# Interface edits in an antibody Fv modelled against Atu4866

The starting design is an antibody Fv whose heavy chain (HC) and light chain (LC) close around a surface loop and neighbouring strands of the Acidovorax protein Atu4866. All structures and binding outcomes here are computed predictions, not measurements. Numbering is sequential along each chain.

Target: MFETGRWNVTDPTGKHVGVVEGDEYVRDGEHLLYRIDGNELYSAGPEGRLYGFIEGDLVIAPATSALLLRFVQE

Starting design: VH: QVQLVQSGAEVKKPGASVKVSCKASGYTFTKNTLNWMRQAPGQGLEWMGWIYPKTGDTKYADKFQGRVTFTLDTSISTAYMELSRLRSDDTAVYYCARASRRAAGLDYWGQGTLVTVSS VL: DVVMTQSPLSLPVTLGQPASISCRSSQSVDPNDPNTYLHWYLQKPGQSPQLLIYKISNRFSGVPDRFSGSGSGTDFTLKISRVEAEDVGVYYCMQADILTFTFGQGTKLEIK

The predicted pose of the binder on its target:
Amino acid sequence: MFETGRWNVTDPTGKHVGVVEGDEYVRDGEHLLYRIDGNELYSAGPEGRLYGFIEGDLVIAPATSALLLRFVQE
Amino acid sequence: QVQLVQSGAEVKKPGASVKVSCKASGYTFTKNTLNWMRQAPGQGLEWMGWIYPKTGDTKYADKFQGRVTFTLDTSISTAYMELSRLRSDDTAVYYCARASRRAAGLDYWGQGTLVTVSS
Amino acid sequence: DVVMTQSPLSLPVTLGQPASISCRSSQSVDPNDPNTYLHWYLQKPGQSPQLLIYKISNRFSGVPDRFSGSGSGTDFTLKISRVEAEDVGVYYCMQADILTFTFGQGTKLEIK
Repeated sequence: MFETGRWNVTDPTGKHVGVVEGDEYVRDGEHLLYRIDGNELYSAGPEGRLYGFIEGDLVIAPATSALLLRFVQE
Repeated sequence: QVQLVQSGAEVKKPGASVKVSCKASGYTFTKNTLNWMRQAPGQGLEWMGWIYPKTGDTKYADKFQGRVTFTLDTSISTAYMELSRLRSDDTAVYYCARASRRAAGLDYWGQGTLVTVSS
Repeated sequence: DVVMTQSPLSLPVTLGQPASISCRSSQSVDPNDPNTYLHWYLQKPGQSPQLLIYKISNRFSGVPDRFSGSGSGTDFTLKISRVEAEDVGVYYCMQADILTFTFGQGTKLEIK
């Protein structure tokens, strides 16, 4: 879904977090924040911990279902 | 209306396994994580872990890792919790509960399933 | 690991009087941080737990306004302005994060 175009990533209040463009990574500048893998979002880096589930353009917390992030296409 | 209906009470011997079911209705089963808790007689609530029906992903609390398994039958909107190598201190009421985005937590609970482990 | 500590563990109350239950978390809870939340549950005798207060201070549907929640950081309070007979049961605070839940030990509210 996010394989094409440029997608802004925001927190639940609409504050900018990062961008997805051209690959599976959410970035803030050169910093990798998260990795998209199908319907799942993982923290970037050597841990690779599950951060959230992707539901459409939303990222929700696995335990609580709380909204964590939103994808917004430019 | 959201409803979680659990299987009936079980009596088991030490060393056996138990499998508790949790049948969901009133919402789209694949959209909400299900959590499992237990409560020993006269004691508090203890979180055991969750399963996400859309993907089958699970997380188990450290205490139960290696003894508990969560599974699904999505064709009947049912989750299962299996606890193996039972001990007398596993005697408890076992609950399933649904996570809800609005509450950011557990909003609807099953009625509970008493599991008694006695020699 | 998160540790939740409730006080008192046993709370005998006279009908019509106020009650107050404290909860302390080993992890700070920021109400504007979507990663961590603090909730309260009531388990009436013989029943499943029911959500009472979510996100520190929000009453769940059907919860009377005599129940209120407050707090910040690591310290949280549930208050009942006038205890009624139907309020008997065990009250749990619960801290939730992205991956896990942790319950307090419970506070048993009884009528004197």

Binder residues carry a chain label, and target residues carry none. The target loop from Ala61 to Leu67 lies at the centre, its backbone hydrogen bonded to HC Thr33 at Pro62, LC Ile98 at Ala63 and HC Gly105 at Thr64. On one side, HC Trp50, HC Tyr52 and HC Asp57 cover Phe53. On the other, LC Ile98 rests against Tyr51, Ala61 and Leu68. Each mutant is built on and compared with the parent, the best design so far.

## The central loop and its surroundings

If histidine in place of HC Lys31 and serine in place of HC Ala99 are applied, predicted binding stays about flat. HC residue 31 loses a marginal contact with Glu55, and the serine trades packing against Thr64 for a hydrogen bond to the Ala63 backbone. The pose shifts, bringing HC Tyr52 to Glu40 and taking HC Trp50 off Leu50 and Phe53. Gains and losses apparently cancel, and the parent stays.

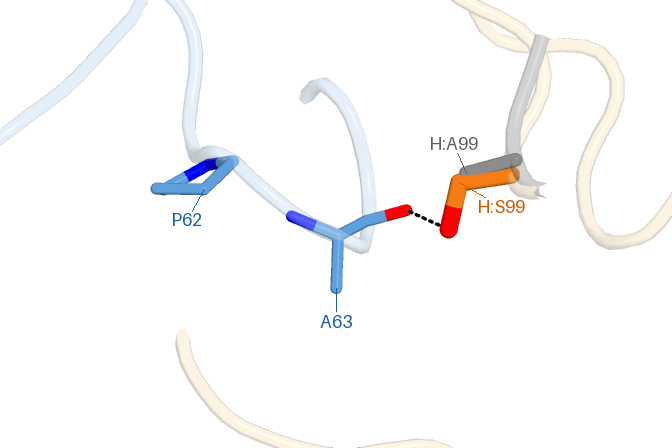
Serine (orange) in place of HC Ala99 (gray) near target Pro62 and Ala63 (blue), with the parent laid onto the new pose. In every panel, a dashed line is a polar contact in that particular model; the text counts only contacts that most of the models share.

With alanine in place of HC Tyr52, tyrosine in place of HC Thr55, serine in place of HC Arg101 and isoleucine in place of LC Thr100, predicted affinity is greatly diminished. No reliable pose emerges. Shortening the side chains that meet Phe53, Glu55 and Ser65 through Leu67 is a plausible cause, although no edit is isolated.

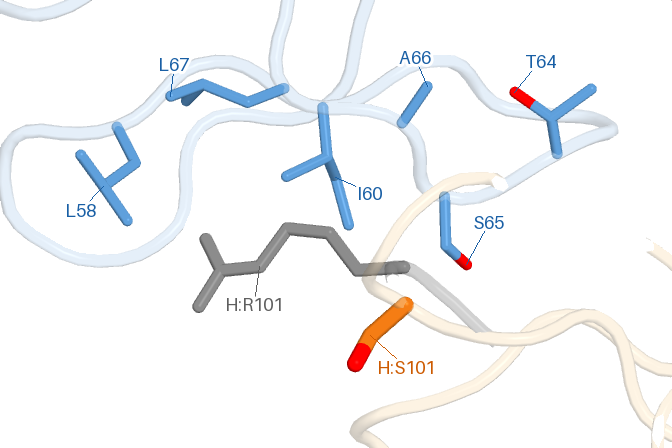
Serine in place of HC Arg101, laid onto the parent's pose near Ser65, Ala66 and Leu67.

In the mutant with asparagine in place of HC Tyr52, lysine in place of HC Arg101, isoleucine in place of HC Ala104 and asparagine in place of LC Phe101, modelled recognition is far poorer. The complex cannot be placed with confidence. Two aromatic rings, over Phe53 and over Ala63 and Thr64, become small amides, which may sacrifice nonpolar packing.

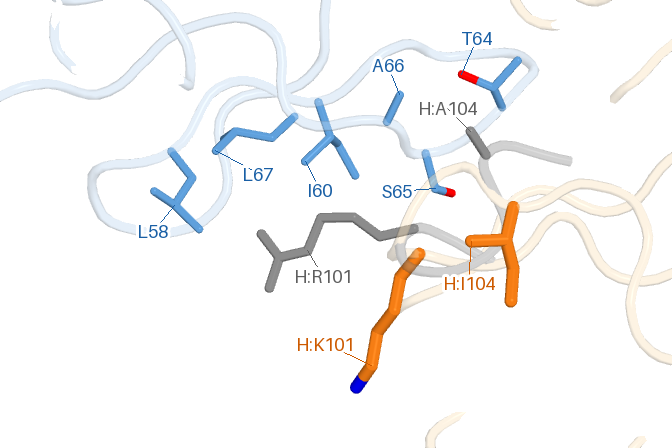
Lysine in place of HC Arg101 and isoleucine in place of HC Ala104, laid onto the parent's pose along Thr64 to Leu67.

If we introduce histidine in place of HC Asn32, we see tighter predicted binding. Neither residue holds a stable target contact, and HC Trp50 loses its packing against Leu50, so the contacts do not explain the gain. The edit is carried forward.

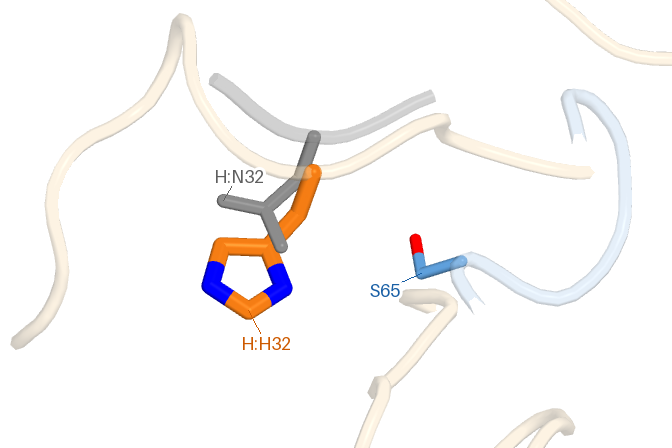
Histidine in place of HC Asn32, shown with Ser65.

## HC CDR3 beside Thr64

After asparagine is put in place of HC Ser100, the binder shows a large loss in predicted affinity. The serine only grazes Thr64 and Ser65, yet the mutant has no dependable pose. The larger amide may disturb how this CDR lies along the target loop.

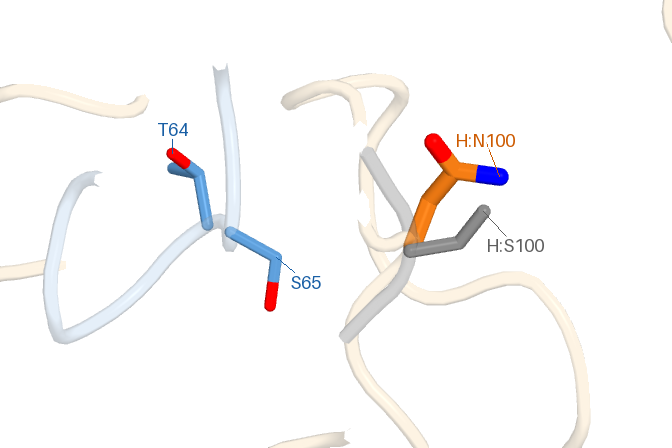
Asparagine in place of HC Ser100, laid onto the parent's pose beside Thr64 and Ser65.

If isoleucine in place of HC Ala104 and alanine in place of LC Thr100 are applied, predicted binding goes down sharply. In the parent, the first position brushes Thr64 and Ala66, and the second Ala63. A branched side chain might fit poorly at HC residue 104, but the edits are not separated and no trustworthy pose is available.

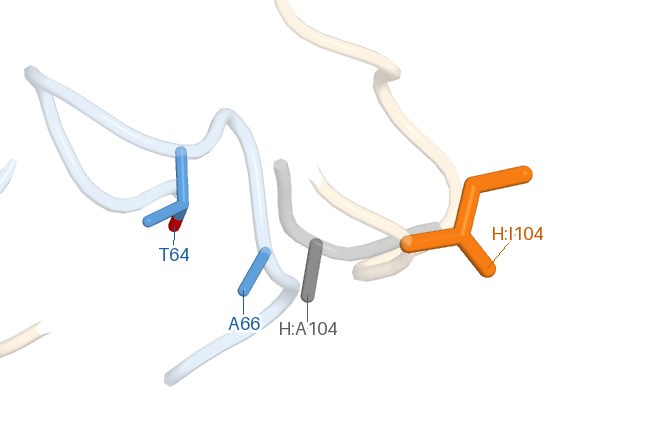
Isoleucine in place of HC Ala104, laid onto the parent's pose near Thr64 and Ala66.

With glycine in place of HC Ala99 and asparagine in place of HC Ser100, computed affinity is greatly diminished and the pose is unresolved. Glycine removes a methyl group that lies against Thr64. The asparagine alone has a similar effect on this parent, so the glycine need not be at fault.

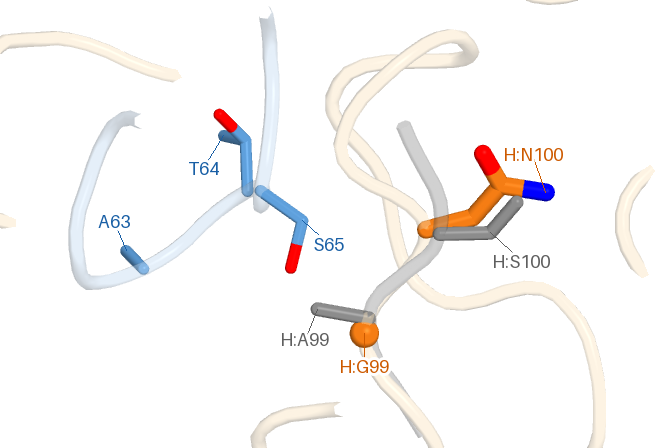
Glycine in place of HC Ala99 and asparagine in place of HC Ser100, laid onto the parent's pose along Ala63 to Ser65.

## The Phe53 patch and the adjoining loop

In the mutant with alanine in place of HC Asp57 and serine in place of HC Arg102, modelled recognition is improved. Alanine keeps the contact with Phe53 while removing a negative charge close to Glu40. Relief of repulsion is a likely explanation, though HC residue 102, which has no lasting target contact in either form, may contribute indirectly. Both edits join the parent.

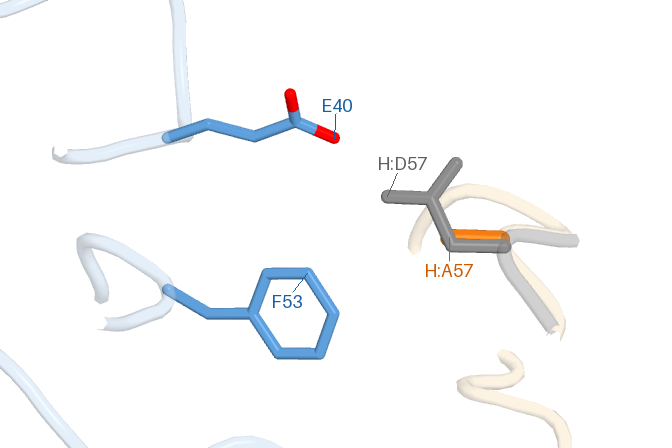
Alanine in place of HC Asp57, near Glu40 and Phe53.

If we introduce asparagine in place of HC Ser100 into this new parent, we see looser predicted binding. The faint contact with Ser65 disappears, as does the backbone hydrogen bond from HC Gly105 to Thr64. This suggests that asparagine displaces the CDR without supplying a replacement interaction.

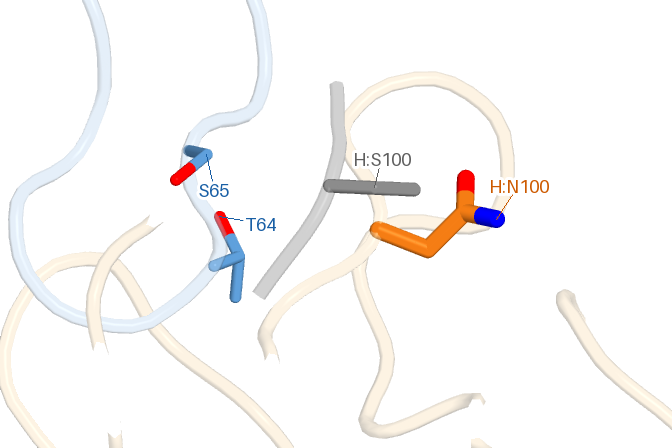
Asparagine in place of HC Ser100, beside Thr64 and Ser65.

After tryptophan is put in place of HC Tyr52 and histidine in place of HC Ala99, the binder shows a large loss in computed affinity. Tryptophan reaches Asn39 and Glu55 as well as Phe53, while histidine leaves Thr64 to bond with the Ala63 backbone. However, the hydrogen bonds from HC Thr33 to Pro62 and HC Gly105 to Thr64 vanish, and HC Arg101 leaves Ser65. The added bulk may pry the binder away from the loop.

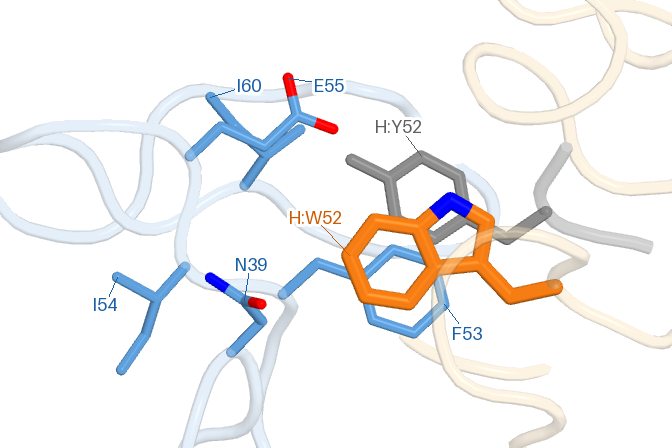
Tryptophan in place of HC Tyr52, near Asn39, Phe53 and Glu55.

## Both CDR3 loops around Ala63

If asparagine in place of LC Asp97 and tyrosine in place of LC Ile98 are applied, predicted binding falls steeply. LC residue 97 still only skims Ala63 and Thr64. The tyrosine retains Tyr51, Pro62 and the backbone bond to Ala63, but loses Ala61 and Leu68. The HC Gly105 bond and the contact of LC Leu99 with Leu50 also go. This nonpolar patch probably suits a compact aliphatic side chain better than a phenol ring.

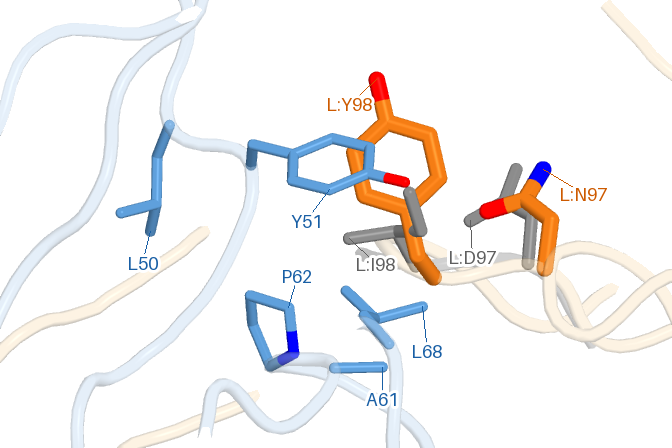
Tyrosine in place of LC Ile98 and asparagine in place of LC Asp97, with Tyr51, Ala61, Pro62 and Leu68.

With arginine in place of HC Tyr52, serine in place of HC Ala99, methionine in place of HC Arg101 and lysine in place of LC Asp97, expected affinity is greatly diminished. The edits alter the partners of Phe53, Thr64, Ser65 and Leu67 and reverse a charge near Ala63. Without a credible pose, the cause remains open.

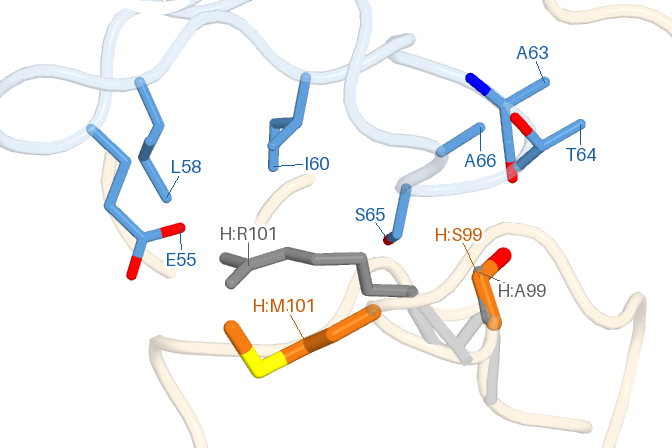
Methionine in place of HC Arg101 and serine in place of HC Ala99, laid onto the parent's pose near Glu55 and Ala63 to Ala66.

In the mutant with glutamate in place of HC Ala99, arginine in place of HC Ser100, and tyrosine in place of both HC Gly105 and LC Phe101, modelled recognition is far poorer. All these positions border Thr64 in the parent and all grow larger. Crowding is plausible, but there is no firm pose to confirm it.

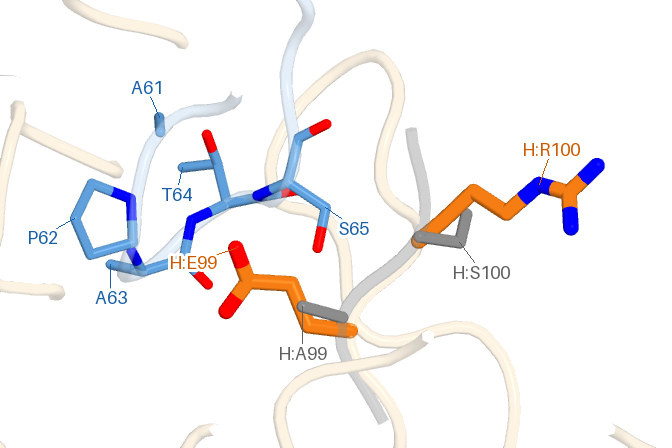
Glutamate in place of HC Ala99 and arginine in place of HC Ser100, laid onto the parent's pose along Ala61 to Ser65.

## The Glu55 and Ser65 edge

If we introduce arginine in place of HC Tyr52, leucine in place of HC Arg101, and tyrosine in place of both HC Lys54 and HC Ala104, we see roughly steady predicted binding. The arginine gives up Phe53 for a salt bridge with Glu55 and a hydrogen bond to Ser65. HC Tyr54 meets Glu55, HC Tyr104 covers Thr64 and Ala66, and HC Thr33 gains bonds to Ser65. Apparently offsetting this, the leucine loses Leu67, and the bonds from HC Gly105 to Thr64 and LC Asn35 to Tyr51 break. The parent stays.

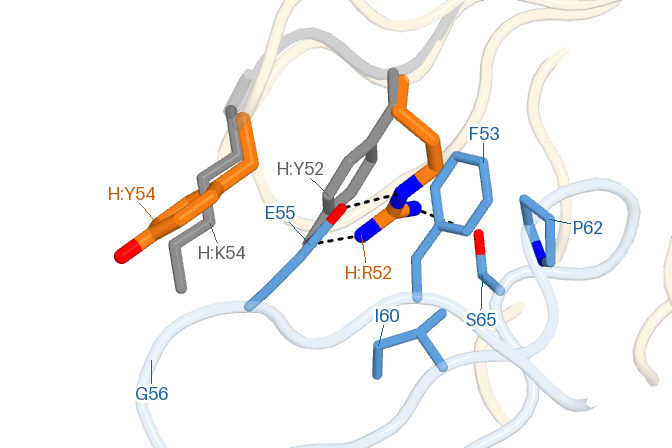
Arginine in place of HC Tyr52 and tyrosine in place of HC Lys54 near Phe53, Glu55 and Ser65, with the parent laid onto the new pose.

After serine is put in place of HC Lys31, glycine in place of both HC Lys54 and HC Ala99, and leucine in place of LC Phe101, the binder shows a gain in predicted affinity. The serine hydrogen bonds to Glu55, which both lysines hardly reach. HC Gly99 and LC Leu101 touch the target loop only lightly, and the HC Gly105 bond is lost, but HC Thr33 gains Ala63 packing and bonds to Ser65. Smaller side chains may let the loop settle toward HC CDR1, though no single edit can be credited. All four are kept.

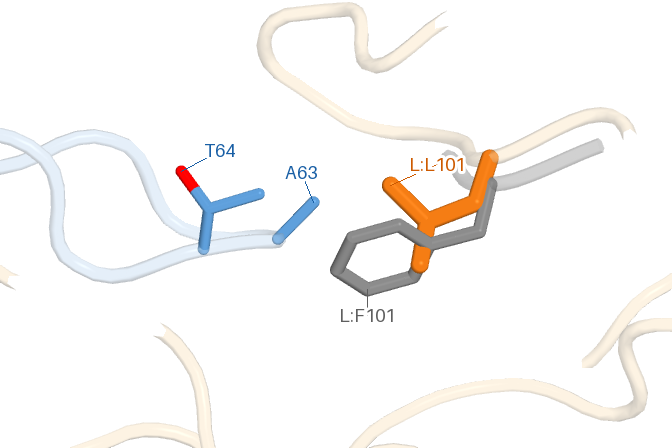
Leucine in place of LC Phe101, beside Ala63 and Thr64.

## The interface as a whole

The best design combines HC Ser31, His32, Gly54, Ala57, Gly99 and Ser102 with LC Leu101. It is predicted to bind far better than the start, with moderate confidence in the modelled interface.

Final design: VH: QVQLVQSGAEVKKPGASVKVSCKASGYTFTSHTLNWMRQAPGQGLEWMGWIYPGTGATKYADKFQGRVTFTLDTSISTAYMELSRLRSDDTAVYYCARGSRSAAGLDYWGQGTLVTVSS VL: DVVMTQSPLSLPVTLGQPASISCRSSQSVDPNDPNTYLHWYLQKPGQSPQLLIYKISNRFSGVPDRFSGSGSGTDFTLKISRVEAEDVGVYYCMQADILTLTFGQGTKLEIK

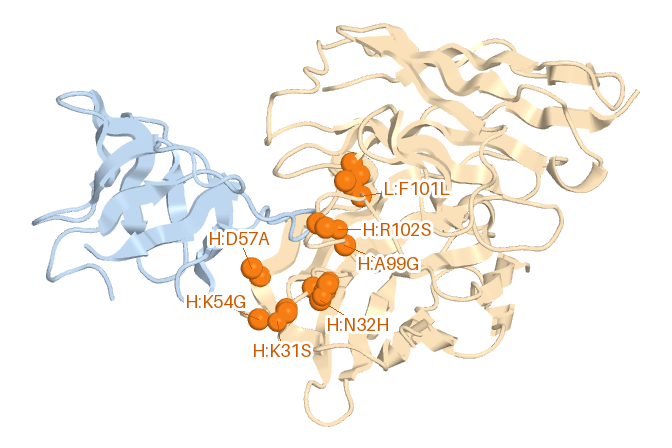
The final complex, with the target pale blue, the binder pale orange and side chains that differ from the start as orange spheres.

The predictions favor a binder that hydrogen bonds along the target loop's backbone, here through HC Thr33 to Pro62, HC Asn35 and LC Ile98 to Ala63, HC Ser100 to Thr64 and HC Arg101 to Leu67. Nonpolar packing flanks these bonds, with aromatic HC Trp50 and HC Tyr52 over Phe53, and aliphatic LC Ile98 and LC Leu99 against Leu50, Tyr51, Pro62 and Leu68. The acidic edge appears to suit a neutral residue near Glu40 and donors or positive charge at Glu55, supplied by HC Ser31 and HC Arg101.

The predictions also favor small side chains at HC positions 99 and 100 and, for unexplained reasons, histidine at HC position 32. They most clearly disfavor asparagine at HC position 100. On the weaker evidence of combined edits, they also disfavor bulk at HC position 99, aspartate at HC position 57, isoleucine at HC position 104 and tyrosine at LC position 98.